The starting design is a 114-residue nanobody, modelled against a helix of a bacterial lumazine-binding protein and the strand and loops beside it.

Target sequence: MTEREQVLAVVQGYFDALYNGSVEGFRAIFHPQAQLFTAEGGNEAALDFESYMQRVAGRVAPASRNDQRFDEVVSATIASPTTAHVRVKDALAPNHFVDELLLVKFADGWKIVCKAYAYNNAARAG

Starting nanobody: QVQLQESGGGLVQAGGSLRLSCAASGSSIRHGVVGWYRQAPGKQREFVAISLGTYTDYAGSVKGRFTISRDNAKNTVYLQMNSLEPEDTAVYYCNVYKSGVLYWGQGTQVTVSA

Residues are numbered sequentially along each chain, not by an antibody scheme. All structures and binding verdicts here come from computed predictions of the interface, not from measurement.

The nanobody's Val33, Ile50, Leu52 and Tyr55 gather around the target's helix residues Leu8 and Gln12 and its strand residue Val73. Nanobody Tyr37 hydrogen-bonds to target Glu5, while Tyr55 and Asp57 hold target Arg4. The nanobody's His31 meets target Arg69, and its Tyr97 and Leu102 reach target Met1.

Each variant makes one swap in the nanobody and is compared with the current lead, initially the starting design.

## Leucine 52 to valine

Q: Leu52, in CDR2, rests against the target's Gln12 and Val73. Does changing leucine 52 to valine improve predicted affinity?

A: No, predicted affinity drops, and the variant has no reliable modelled placement. Valine is one carbon shorter, so it probably cannot fill the space between helix and strand as well.

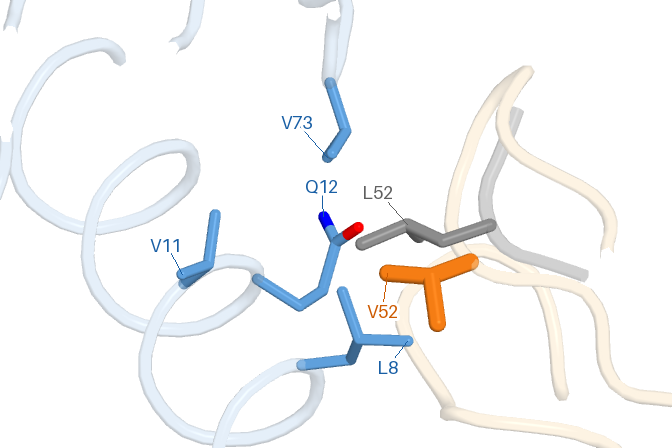
Leucine 52 to valine beside target Leu8, Val11, Gln12 and Val73, with the old side chain gray, the new one orange and target residues blue. Here and below, any dashes link polar atoms that lie close in one sampled model; some don't hold up in repeat predictions, and the text doesn't count them.

## Glycine 53 to threonine

Q: Gly53, in CDR2, makes no lasting contact with the target. Does changing glycine 53 to threonine leave predicted binding unchanged?

A: No, predicted binding goes down, and the docking becomes uncertain. No direct contact explains this, but glycine allows backbone angles that threonine resists, and the loop may need them.

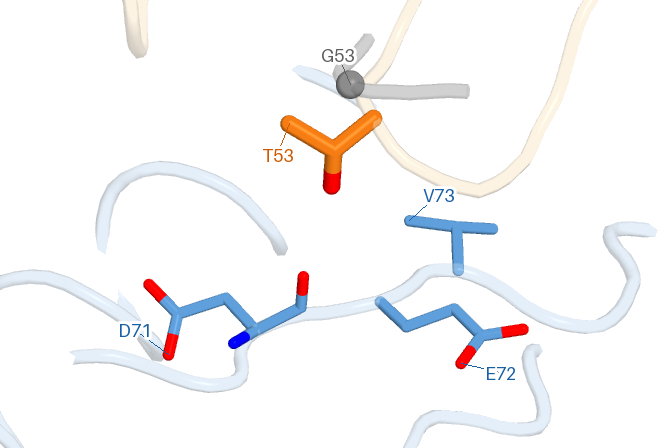
Glycine 53 to threonine, laid onto the earlier pose, near target Asp71, Glu72 and Val73.

## Aspartate 57 to glutamate

Q: Asp57, in CDR2, forms a salt bridge with the target's Arg4. With aspartate 57 to glutamate, is the nanobody predicted to become less sticky?

A: Yes, it is predicted to be less sticky, and its position on the target is in doubt. The charge is the same, so the longer, more flexible side chain may place it poorly for Arg4.

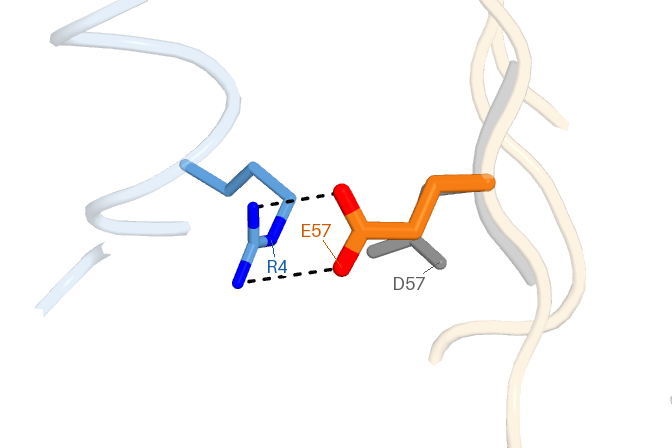
Aspartate 57 to glutamate, with target Arg4.

## Histidine 31 to asparagine

Q: His31, in CDR1, lies against the target's Arg69. Is histidine 31 to asparagine a predicted downgrade from the current lead?

A: Yes, a predicted downgrade, with no dependable model of the complex. Asparagine is polar too, but it lacks a ring, which may be what sits well against arginine's flat charged end.

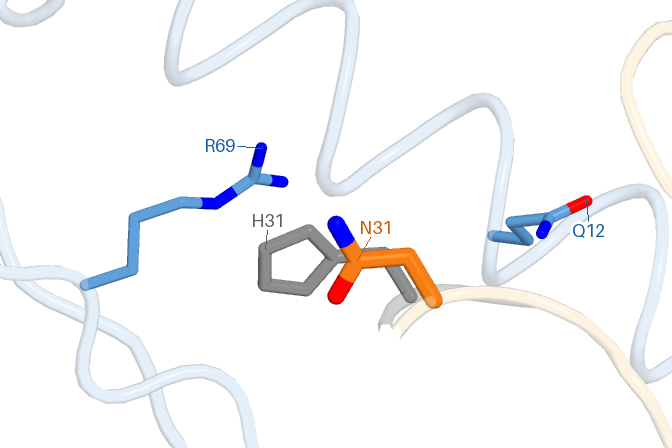
Histidine 31 to asparagine, with target Gln12 and Arg69.

## Valine 33 to leucine

Q: Val33, in CDR1, touches the target's Leu8 and Gln12. Does changing valine 33 to leucine improve predicted affinity?

A: Yes, predicted affinity improves greatly, and this variant becomes the current lead. Leu33 keeps those contacts and also reaches target Ala9, while the nanobody's Ser99 gains a backbone hydrogen bond with Gln12. The longer hydrophobic side chain probably seats the nanobody more snugly on the helix.

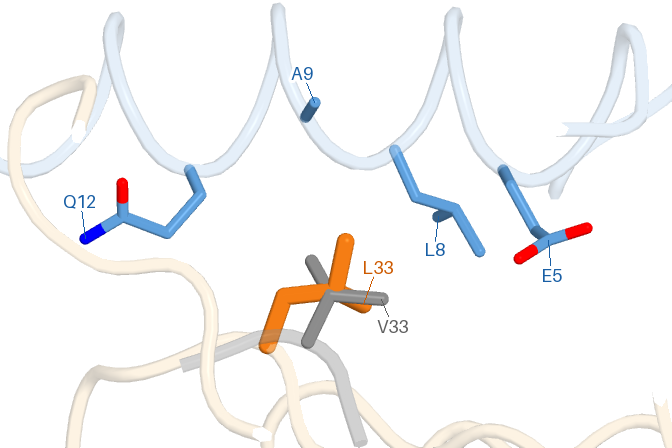
Valine 33 to leucine, with target Glu5, Leu8, Ala9 and Gln12.

## Leucine 33 to isoleucine

Q: Leu33 now covers the target's Leu8, Ala9 and Gln12. Does changing leucine 33 to isoleucine leave predicted binding unchanged?

A: No, predicted binding falls sharply. Ile33 touches the same residues, but target Gln12 loses its contact with nanobody Leu52 and its backbone hydrogen bond with Ser99. The two side chains are the same size, so shape is the likely cause: isoleucine, like valine, branches right next to the backbone.

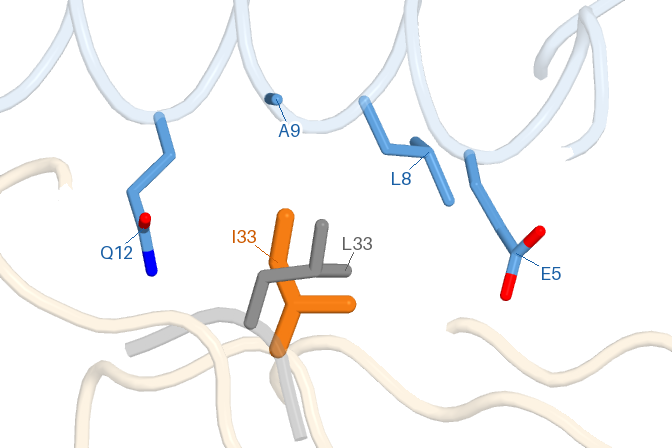
Leucine 33 to isoleucine, with target Glu5, Leu8, Ala9 and Gln12.

## Threonine 54 to serine

Q: Thr54, in CDR2, only grazes the target's Glu72. With threonine 54 to serine, is the nanobody predicted to become less sticky?

A: No, it is predicted to be about equally sticky, and the lead keeps Thr54. Ser54 has no persistent target contact, which suggests that threonine's extra methyl group contributes little at this edge.

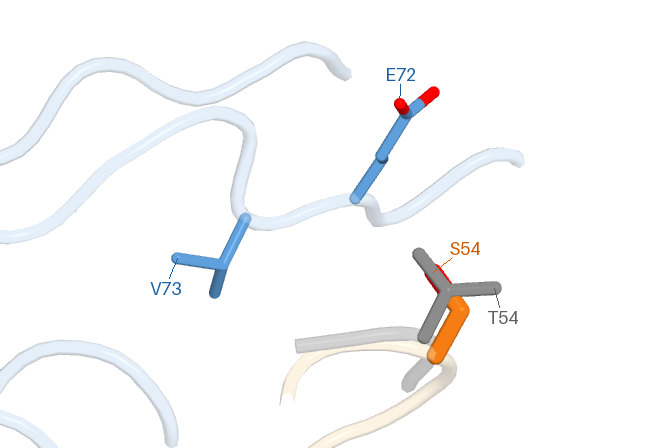
Threonine 54 to serine, with target Glu72 and Val73.

## Histidine 31 to glutamate

Q: In the current lead, His31 leans on the target's Arg69 and makes a backbone hydrogen bond with its Gln12. Is histidine 31 to glutamate a predicted downgrade?

A: Yes, a large predicted downgrade. Glu31 keeps both interactions but forms no salt bridge with Arg69, and nanobody Ser99 loses its backbone bond with Gln12. As with asparagine, the missing ring may matter, and a negative charge may be unwelcome near target Asp71.

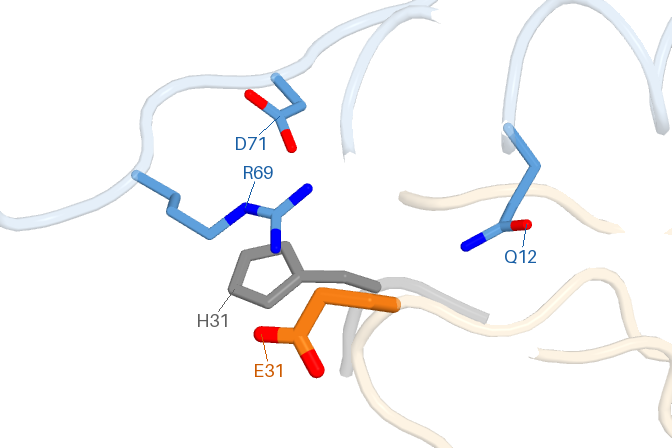
Histidine 31 to glutamate, with target Gln12, Arg69 and Asp71.

## Serine 99 to arginine

Q: Ser99, in CDR3, has a backbone hydrogen bond with the target's Gln12 and also hydrogen-bonds to its Asp16. Does changing serine 99 to arginine improve predicted affinity?

A: No, predicted affinity drops. Arg99 merely brushes target Gln12, Asp16 and Asn20, with no salt bridge to replace the hydrogen bonds. It is probably too bulky to sit as close to the helix as serine does.

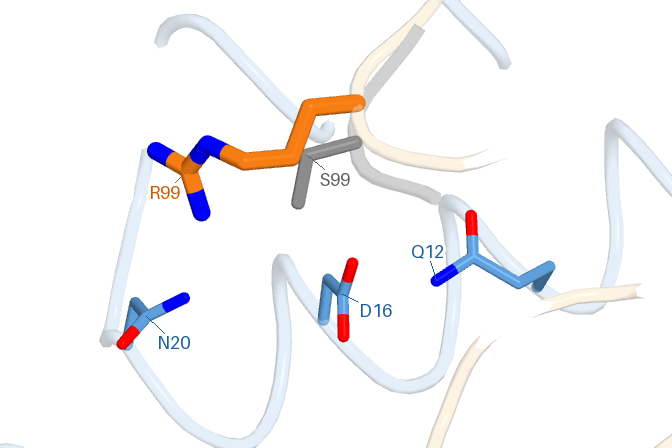
Serine 99 to arginine, with target Gln12, Asp16 and Asn20.

## Histidine 31 to tyrosine

Q: The lead still has His31 against the target's Arg69, with a backbone bond to Gln12. Does changing histidine 31 to tyrosine leave predicted binding unchanged?

A: Yes, predicted binding is essentially unchanged, and His31 stays. Tyr31 preserves both interactions. Set beside the asparagine and glutamate variants, this suggests that an aromatic ring matters more here than histidine itself.

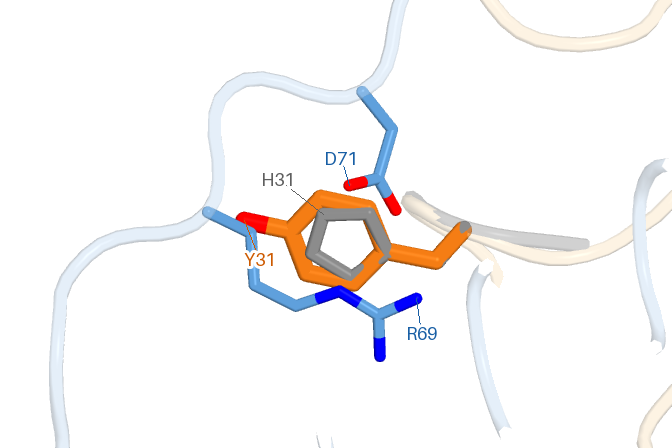
Histidine 31 to tyrosine, with target Arg69 and Asp71.

## Tyrosine 55 to alanine

Q: Tyr55, in CDR2, hydrogen-bonds to the target's Arg4 and lies across its Leu8, Val73 and Ala76. With tyrosine 55 to alanine, is the nanobody predicted to become less sticky?

A: Yes, far less sticky in the prediction, and no trustworthy docking emerges. Alanine has neither the ring nor the hydroxyl, so it probably leaves the hydrophobic patch uncovered and Arg4 short of a partner.

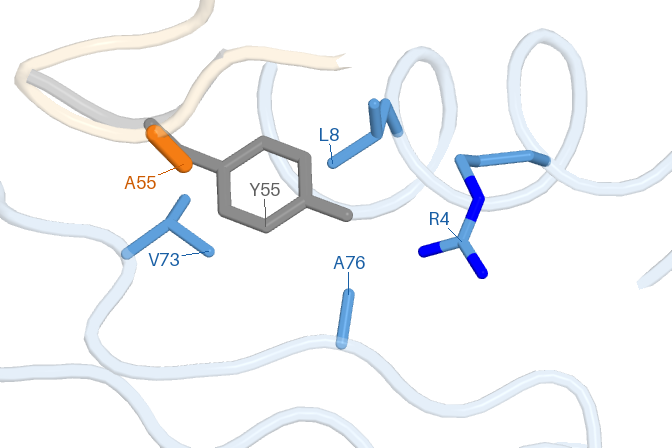
Tyrosine 55 to alanine, laid onto the earlier pose, with target Arg4, Leu8, Val73 and Ala76.

## Leucine 33 to threonine

Q: Leu33 sits on the target helix at Leu8, Ala9 and Gln12. Is leucine 33 to threonine a predicted downgrade?

A: Yes, a steep predicted downgrade, and the model cannot settle on a placement. Threonine shares the early branch of valine and isoleucine and brings a hydroxyl to a largely nonpolar spot. Both features likely count against it.

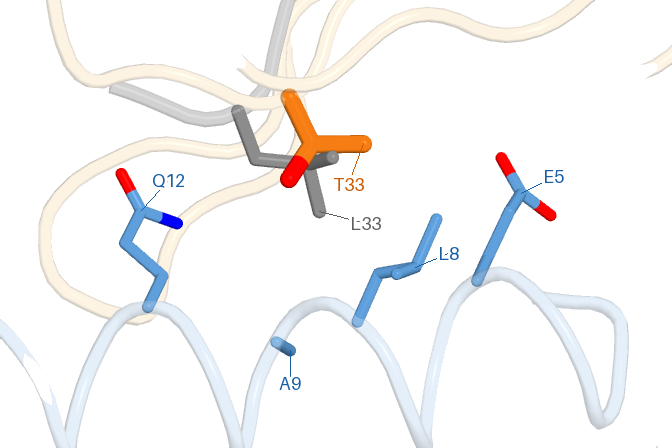
Leucine 33 to threonine, with target Glu5, Leu8, Ala9 and Gln12.

## Tyrosine 55 to aspartate

Q: Tyr55 links the target's Arg4 to the patch formed by Leu8, Val73 and Ala76. Does changing tyrosine 55 to aspartate improve predicted affinity?

A: No, predicted affinity drops a long way. Asp55 forms a salt bridge with Arg4 and still touches Val73, and nanobody Ser99 gains a backbone hydrogen bond with target Asp16. However, the contacts with Leu8 and Ala76 are gone. Together with the alanine variant, this suggests that the ring's hydrophobic coverage is worth more than an added charge pair.

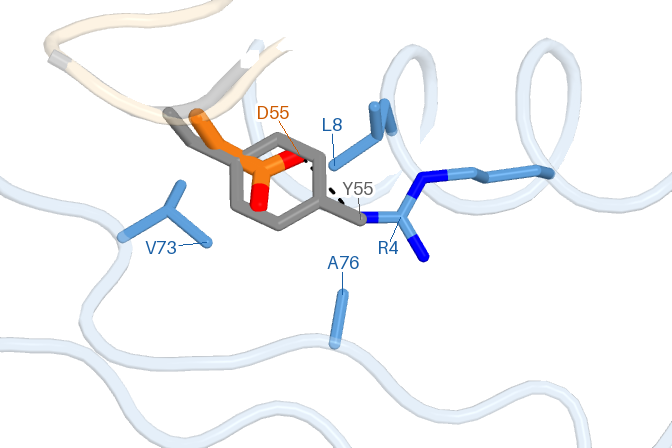
Tyrosine 55 to aspartate, with target Arg4, Leu8, Val73 and Ala76.

## Glycine 32 to proline

Q: Gly32, in CDR1, just skims the target's Gln12. Does changing glycine 32 to proline leave predicted binding unchanged?

A: No, predicted binding goes far down. Pro32 also only skims Gln12, but the backbone hydrogen bonds with that residue move from the nanobody's His31 and Ser99 to its Leu33 and Tyr97. Leu52 also picks up target Leu8. Rigid proline probably reshapes the loop, and the new arrangement appears to be a poor substitute.

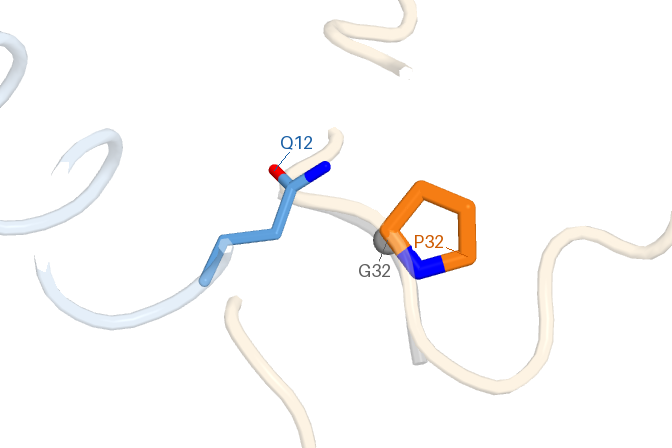
Glycine 32 to proline, with target Gln12.

## Isoleucine 50 to valine

Q: Ile50, in CDR2, presses against the target's Glu5 and Leu8. With isoleucine 50 to valine, is the nanobody predicted to become less sticky?

A: No, it is predicted to be much stickier, and this variant becomes the current lead, keeping Leu33. Val50 touches the same target residues, so the contacts do not explain the gain. Removing one carbon may relieve crowding against the helix.

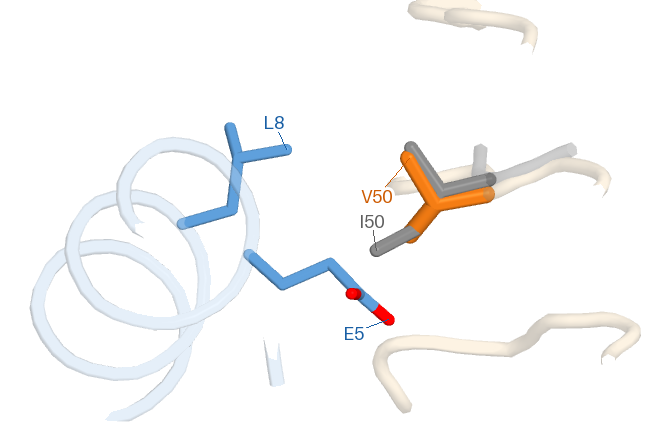
Isoleucine 50 to valine, with target Glu5 and Leu8.

## Leucine 102 to glycine

Q: Leu102, in CDR3, rests on the target's Met1. Is leucine 102 to glycine a predicted downgrade from the current lead?

A: Yes, a predicted downgrade. Gly102 has no sustained target contact, and nanobody Val50 loses touch with target Glu5. Leu33 regains contact with Gln12 and Ser99 hydrogen-bonds to Asp16, but these apparently do not compensate. Leucine's hydrophobic contact with Met1 likely helps steady this end of the interface.

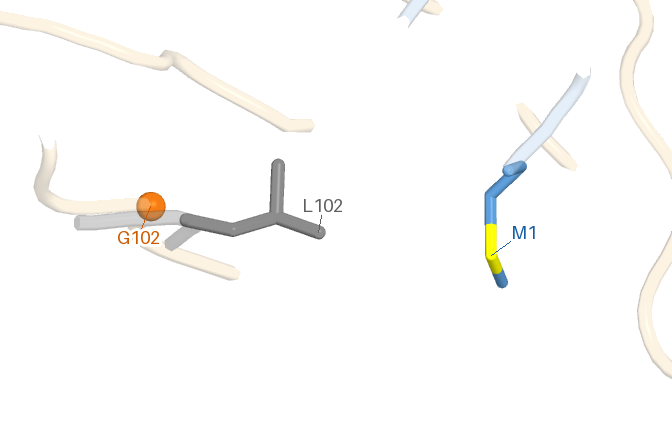
Leucine 102 to glycine, with target Met1.

## What the target favors

The best design overall carries two swaps, valine 33 to leucine and isoleucine 50 to valine. It is predicted to bind far better than the starting design, and its interface is modelled with confidence.

Final nanobody: QVQLQESGGGLVQAGGSLRLSCAASGSSIRHGLVGWYRQAPGKQREFVAVSLGTYTDYAGSVKGRFTISRDNAKNTVYLQMNSLEPEDTAVYYCNVYKSGVLYWGQGTQVTVSA

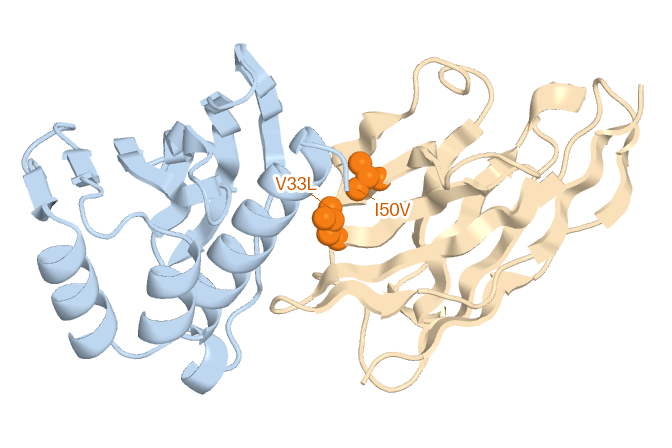
The whole final complex, with the target pale blue, the nanobody pale orange and the swapped side chains at positions 33 and 50 as orange spheres.

The predictions favor closely fitted hydrophobic side chains around the target's Leu8 and Val73. On the nanobody, that means leucine at 33, the smaller valine at 50, tyrosine at 55, and leucine at 52, which in the final model meets target Val11, Gln12, Phe15 and Val73. At the edges they favor leucine at 102 against target Met1 and a ring, histidine or tyrosine, at 31 against target Arg69.

Among polar contacts, they favor aspartate at 57 for target Arg4, and serine at 99, whose backbone bond with target Gln12 is missing in several weaker variants. Nanobody Tyr37 and Phe47 meet target Glu5 and Tyr97 meets Ala9, though none of these is varied. Position 54 tolerates threonine or serine.

The predictions disfavor early-branching side chains at 33 and 52, proline or threonine in place of the glycines at 32 and 53 respectively, and small side chains at 55 or 102. They also disfavor charges added simply because an opposite charge is nearby, as at 31, 55 and 99.